Mutating a nanobody against signal recognition particle 19 kDa protein

The target is the signal recognition particle 19 kDa protein of an Archaeoglobi archaeon: MSEMIVYPAYIDATLKKSEGRYIAKRHAVPDPTVEEMMRAAENLGILIEVEREKAYPRQWWKKGRLRVKKTKSKGVVLREIAEEIRKMRAQRS

The starting nanobody, numbered sequentially along the chain, is: EVQLLESGGGLVQAGDSLRLSCAASGRTFSTYGFGWFRQAPGKEREFVAAIMRSGVLKYYADSVKGRFTISRDNAKNTVYLQMNSLKPEDTAIYYCAALRYLLDDSYLRESGYDYWGQGTQVTVSS

Modelled complex:
Amino acid sequence: MSEMIVYPAYIDATLKKSEGRYIAKRHAVPDPTVEEMMRAAENLGILIEVEREKAYPRQWWKKGRLRVKKTKSKGVVLREIAEEIRKMRAQRS
Amino acid sequence: EVQLLESGGGLVQAGDSLRLSCAASGRTFSTYGFGWFRQAPGKEREFVAAIMRSGVLKYYADSVKGRFTISRDNAKNTVYLQMNSLKPEDTAIYYCAALRYLLDDSYLRESGYDYWGQGTQVTVSS
Repeated sequence: MSEMIVYPAYIDATLKKSEGRYIAKRHAVPDPTVEEMMRAAENLGILIEVEREKAYPRQWWKKGRLRVKKTKSKGVVLREIAEEIRKMRAQRS
Repeated sequence: EVQLLESGGGLVQAGDSLRLSCAASGRTFSTYGFGWFRQAPGKEREFVAAIMRSGVLKYYADSVKGRFTISRDNAKNTVYLQMNSLKPEDTAIYYCAALRYLLDDSYLRESGYDYWGQGTQVTVSS
């Protein structure tokens, strides 16, 4: 099974693509945390590892990244993680 | 659906170790996270430890950190709770539970779990 690294920047609706967002803004979520992402990846069954000390180069202050199973194309996996975070946020209230 | 059967309980002395097992039925073991709860006489059931479906995310109650270790063996469809340095305060019925979905800290609450075992008694004498 292929693996991929996921940074918060990849799915962050507050960032431009030039700043690290990988997916379209409409699919992204504002200000995702590595904690939300690890739970989302866990629920999707794709979490392999959480690397809390690693940071995206242009977001050095926002530590953390995931290693996940690459079960689908990069863009699809990232959109699924973002959608799961939206679902989780909606269930908190 | 999943059925859970705890085993490994018994009567031990303070300072002893015990290993609890939770055997889960079916091919869906790998899709569940698991938790251990315990209930002493006259008290509410309380969280002890949890391990998520990946085995990466693990959680412990403060009262058992450093003494208890949760683990899972997907090949055997079994979850374990290794209990070291047991104290009389650890005396309780220990329950295994399964959850399909992790929402924030839902692993801490009974309502976060979908299926429950019948429990196994652990008694720690002084």

All structures and binding outcomes here are predicted from computer models, not measured.

Problem: Is the interaction with the target likely to be reinforced by the binder mutation Ser54Thr?

Solution: Yes, it is predicted to strengthen, and this candidate becomes the incumbent, the best design so far. In the binder's CDR2 loop, threonine keeps serine's hydrogen bonds to target Glu42 and adds packing against Glu42 and Gly45, probably through its extra methyl group.

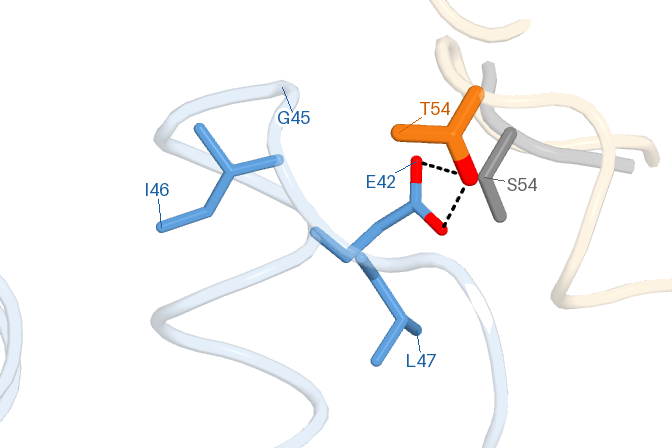
Ser54Thr beside target Glu42 and Gly45, with the old side chain gray, the new one orange and target residues blue. Dashes in these pictures mark polar contacts in a single prediction; the text counts only contacts that most of the models share.

Problem: True or false: the Thr54Ser/Leu99Arg/Leu102Trp candidate binds less tightly than the incumbent.

Solution: True, predicted binding is far weaker. In the incumbent, Thr54 rests against target Glu42 and Gly45, Leu102 in CDR3 meets target Arg39, and Leu99 has no steady partner. The candidate cannot be placed reliably on the target, so its contacts offer no explanation.

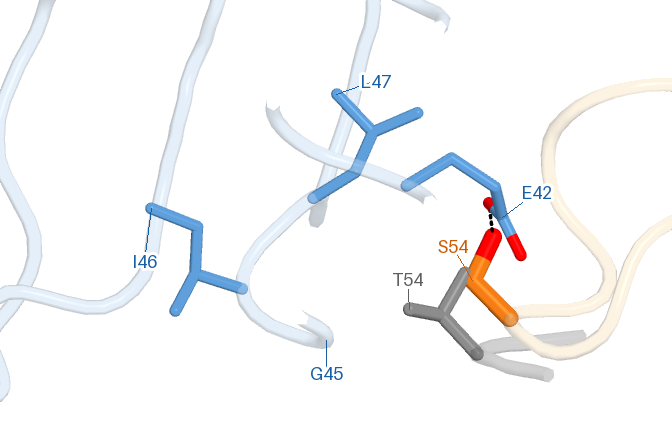
Thr54Ser near target Glu42, Gly45 and Leu47.

Problem: Suppose a binder must at least equal the incumbent. Does Arg53Tyr/Thr54Val/Gly55His clear that bar?

Solution: No, it is predicted to fall far short. Binder Arg53 and Thr54 ordinarily hydrogen-bond to the target's Asn43 backbone and Glu42, while binder Gly55 only grazes that glutamate. Losing polar groups such as the threonine hydroxyl may hurt, but the modelled complex is too uncertain to tell.

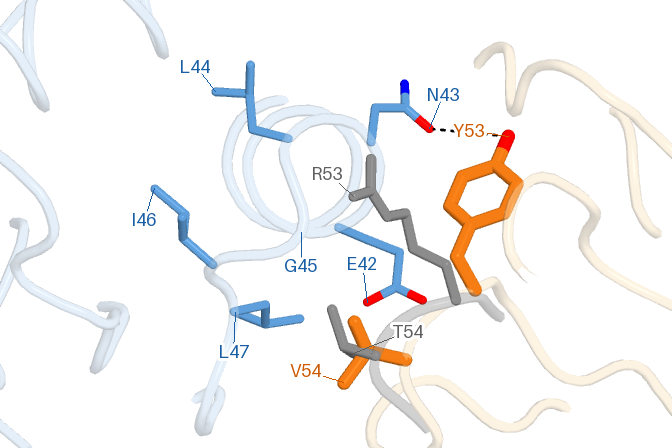
Arg53Tyr/Thr54Val along the target stretch from Glu42 to Leu47.

Problem: Is the Tyr101Arg candidate likely to gain or lose affinity?

Solution: Neither; predicted affinity holds, and the incumbent stays. Both side chains lie against target Asn43. Arginine trades tyrosine's hydrogen bond to target Glu84, and its packing there and on Met88, for a salt bridge to Glu84 and a hydrogen bond to Gln91. The exchange appears roughly even.

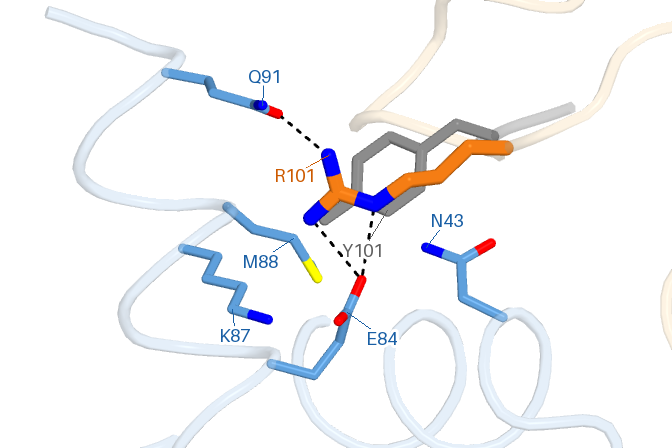
Tyr101Arg among target Asn43, Glu84, Met88 and Gln91.

Problem: What is the expected binding outcome of Arg53Ser/Leu57Lys/Tyr101Asp?

Solution: Binding is expected to diminish greatly. No trustworthy complex emerges, so the reasons are conjecture. Serine may not reach target Asn43 as arginine does, lysine brings charge where leucine meets target Met38 and Leu47, and aspartate could repel target Glu84.

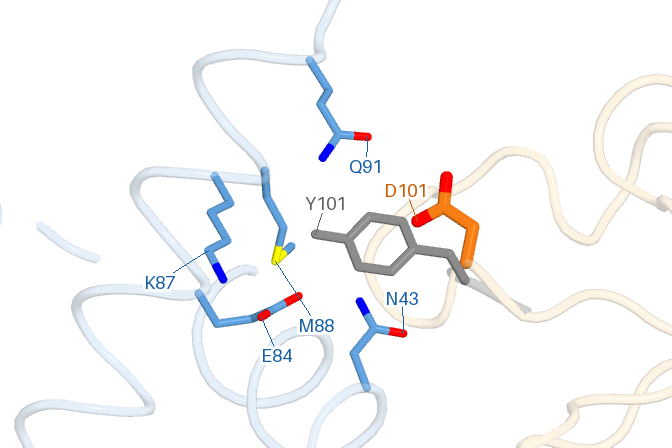
Tyr101Asp, overlaid on the incumbent's pose, near target Asn43 and Glu84.

Problem: Is Leu102Met likely to reinforce the interaction?

Solution: No, the prediction leaves it about as is, and leucine stays. Methionine preserves the packing against target Arg39 and the backbone hydrogen bond to Asn43. Its flexible chain also reaches target Glu42, without evident benefit.

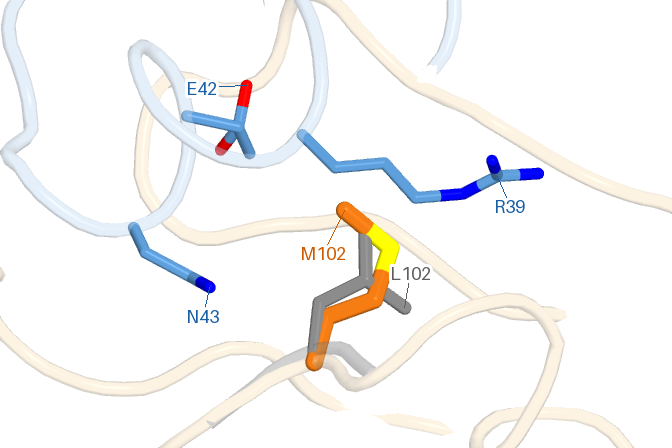
Leu102Met beside target Arg39, Glu42 and Asn43.

Problem: True or false: the Asp104Tyr candidate binds less tightly than the incumbent.

Solution: False; it is predicted to bind more tightly, and Tyr104 joins Thr54 in the incumbent. Aspartate's salt bridge to target Arg92 disappears, while the backbone hydrogen bond to Arg39 survives. Tyrosine hydrogen-bonds to target Glu36 and lies against Glu36, Met88 and Arg92. A broad ring with a polar tip seems to suit this patch better than a small acid does.

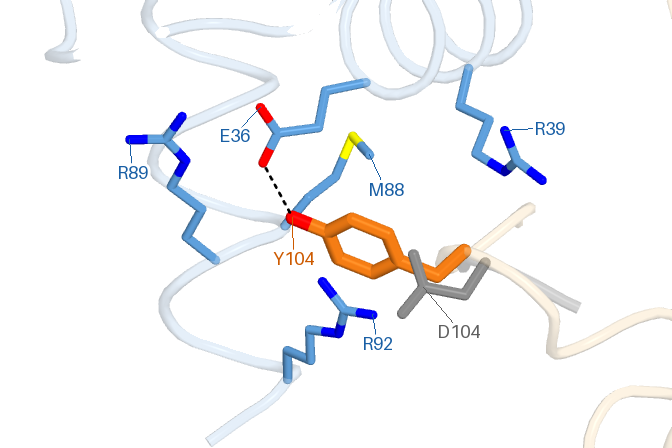
Asp104Tyr among target Glu36, Arg39, Met88 and Arg92.

Problem: Does the Leu102Ala candidate at least match the incumbent?

Solution: No, its predicted binding falls far short. Alanine keeps the backbone hydrogen bond to target Asn43 but loses the packing against Arg39, and binder Tyr104 stops packing against target Glu36. Position 102 apparently needs enough length to cover the hydrocarbon part of the arginine.

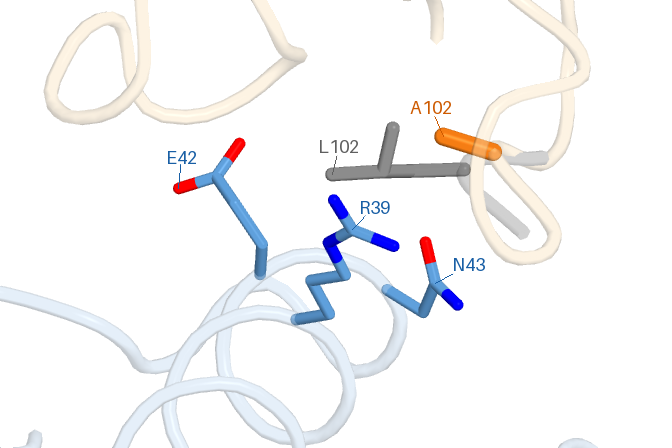
Leu102Ala beside target Arg39 and Asn43.

Problem: Should we expect Leu57Val to gain or lose affinity?

Solution: It is predicted to lose affinity, and is dropped. The shorter valine still touches target Met38 and Glu42, adding a backbone hydrogen bond to the latter, but no longer reaches Leu47. Binder Thr54 picks up that contact, while Tyr104 loses its packing against target Glu36. Either loss might contribute.

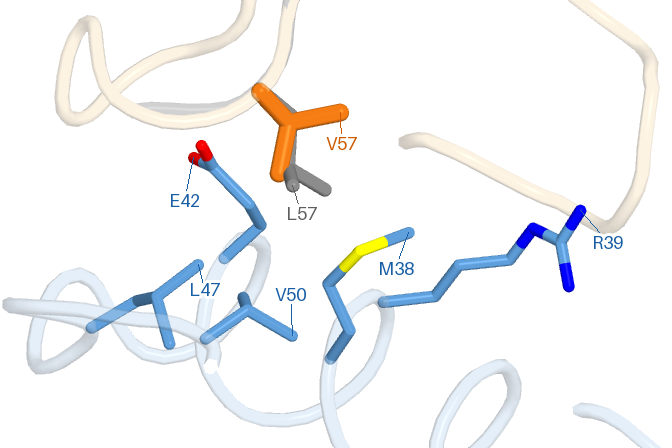
Leu57Val near target Met38, Glu42 and Leu47.

Problem: What is Thr54Ser/Leu103Val/Tyr104Asp expected to do to binding?

Solution: Modelled binding diminishes sharply. Serine gives up packing against target Glu42 and Gly45, and valine keeps target Gln91 but loses Met88. Aspartate regains the salt bridge to target Arg92 at the cost of tyrosine's wider contacts. Undoing both earlier gains plausibly explains the drop, though valine's share is not isolated.

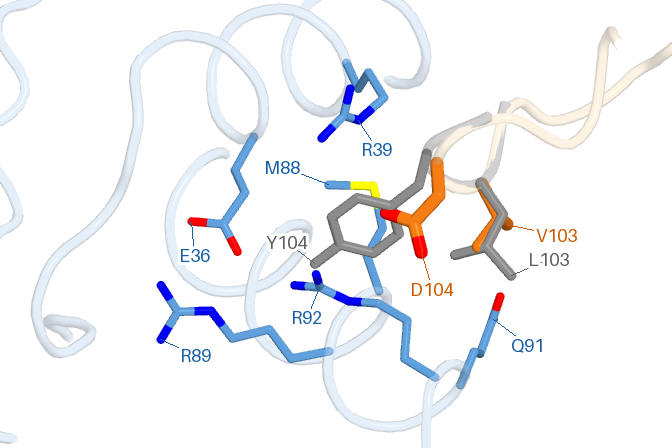
Leu103Val/Tyr104Asp near target Glu36, Met88, Gln91 and Arg92.

Problem: With Tyr104 now in the binder, is Leu102Met likely to reinforce the interaction?

Solution: No, predicted binding is again about level, and the incumbent stands. Methionine adds target Glu42 to leucine's contacts with Arg39 and Asn43, suggesting that either nonpolar chain can do the job.

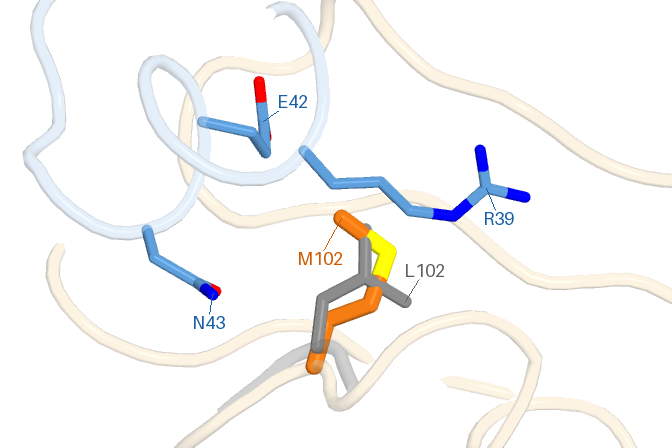
Leu102Met with target Arg39, Glu42 and Asn43.

Problem: True or false: the Tyr101Arg/Leu102Met/Leu103Val candidate binds less tightly than the incumbent.

Solution: False; it is computed to bind more tightly, and all three mutations carry forward. Arg101 replaces a hydrogen bond to target Glu84 with a salt bridge and bonds to Gln91, Met102 reaches target Glu42, and Val103 releases target Met88 while keeping Gln91. Binder Tyr104 also gains packing against target Arg89. The first two mutations are neutral singly and the third is never tested alone, so the gain may come from valine or from the loop settling as a whole.

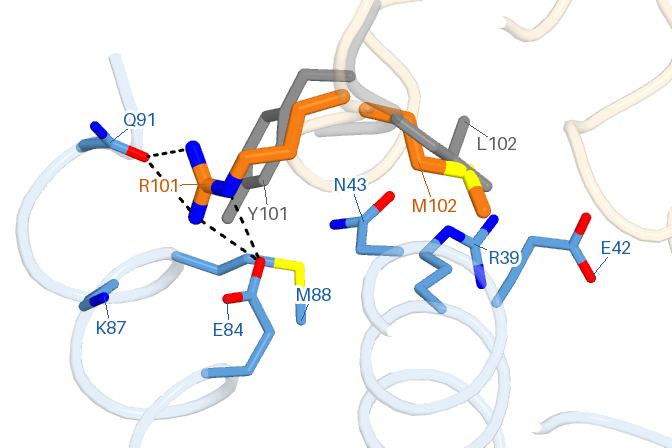
Tyr101Arg/Leu102Met among target Arg39, Glu42, Glu84 and Gln91.

Problem: With the incumbent as the bar, does Thr54Tyr/Tyr104Met/Tyr107Leu clear it?

Solution: No, it is predicted to miss by a wide margin. It removes Thr54, a partner of target Glu42, and the Tyr104 ring between target Glu36 and Arg92; binder Tyr107 only brushes target Arg39. The first two changes are the likelier culprits, but there is no dependable bound structure to check.

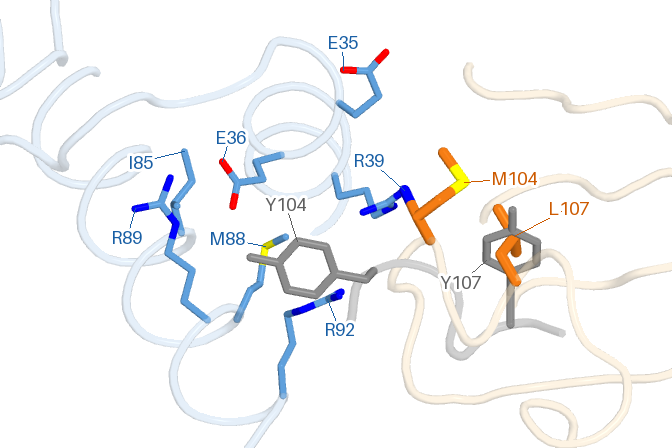
Tyr104Met/Tyr107Leu near target Glu36, Arg39 and Arg92.

Problem: Would Arg53Lys/Leu57Ile/Tyr104Gly gain or lose affinity?

Solution: A large loss is predicted. Lysine retains arginine's hydrogen bonds to target Glu42 and Asn43, though its packing shifts away from Gly45, and isoleucine keeps leucine's partners. Glycine preserves only the backbone bond to target Arg39, making the missing ring the likeliest cause.

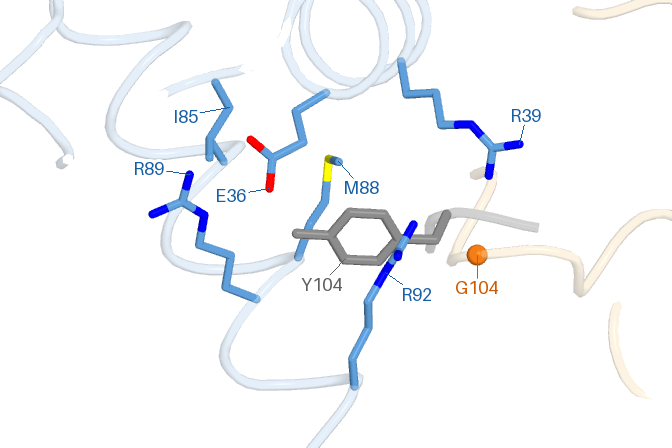
Tyr104Gly amid target Glu36, Met88, Arg89 and Arg92.

Problem: What binding outcome is expected from Leu57Val in the present incumbent?

Solution: Predicted binding is essentially unchanged, and leucine stays. Valine again cedes target Leu47 to binder Thr54, but this time Tyr104 keeps its packing against target Glu36. That may be why a mutation that is costly in one background is tolerated in another.

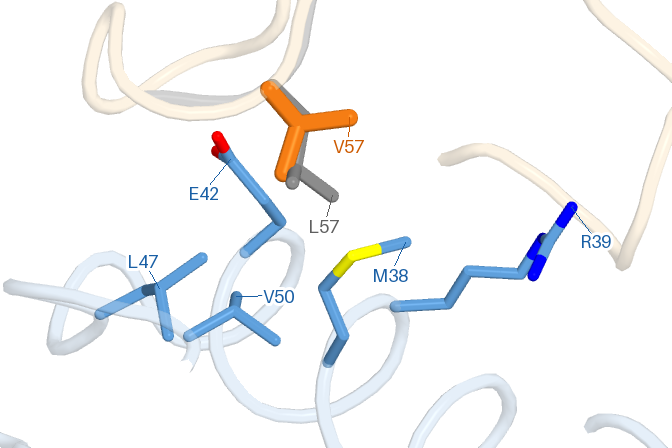
Leu57Val beside target Met38, Glu42 and Leu47.

Problem: Is the interaction likely to be reinforced by Met102Phe/Tyr104Asn/Asp105Asn?

Solution: No, it is predicted to be badly undermined. Phenylalanine keeps methionine's contacts, but Asn104 only skims the target, Asn105 forfeits a salt bridge to target Arg39, and binder Arg101 loses its packing against target Asn43. The lost ring and charge are plausible causes, though neither is isolated.

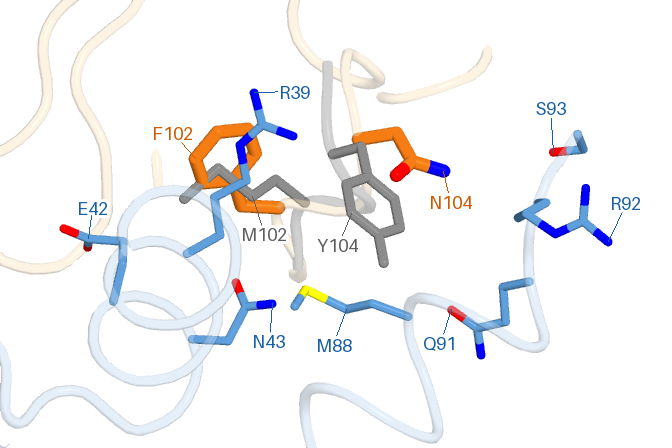
Met102Phe/Tyr104Asn near target Arg39, Glu42, Gln91 and Arg92.

The best design overall carries Ser54Thr/Tyr101Arg/Leu102Met/Leu103Val/Asp104Tyr. Its interface is modelled with confidence, and it is predicted to bind far better than the starting nanobody.

Its sequence is: EVQLLESGGGLVQAGDSLRLSCAASGRTFSTYGFGWFRQAPGKEREFVAAIMRTGVLKYYADSVKGRFTISRDNAKNTVYLQMNSLKPEDTAIYYCAALRRMVYDSYLRESGYDYWGQGTQVTVSS

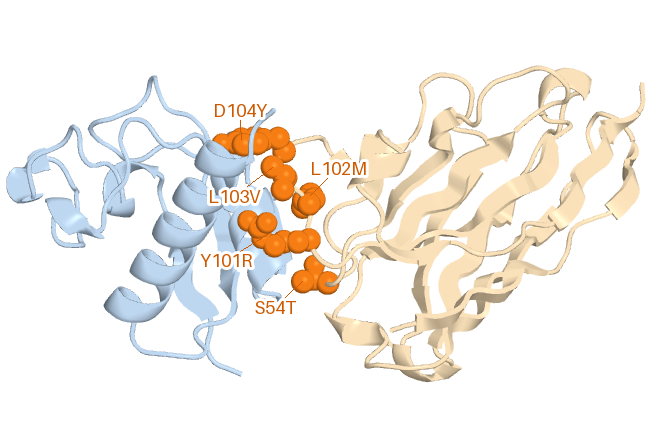
The final complex, with the target pale blue, the binder pale orange and the mutated side chains as orange spheres.

What, then, does this target want? In CDR2, the predictions favor hydrogen bonding to target Glu42 and Asn43, supplied by binder Arg53 and Thr54, with threonine preferred to serine. Around them, the binder's nonpolar Met52, Val56 and Leu57 cover target Met38, Glu42, Leu47 and Ile48. Leucine is the safer choice at 57, since valine's effect depends on context.

In CDR3, they favor tyrosine at 104, spanning target Glu36, Met88, Arg89 and Arg92, and leucine or methionine at 102 against target Arg39, which also pairs with binder Asp105. Position 101 suits a hydrogen-bond donor facing target Glu84, with arginine coming out ahead in company with binder Met102 and Val103. The predictions argue against trimming 102 to alanine or giving up the ring at 104. More tentatively, since these changes come only in combinations, they discourage an acid at 101, a charge at 57 and wholesale replacement of the polar pair at 53 and 54.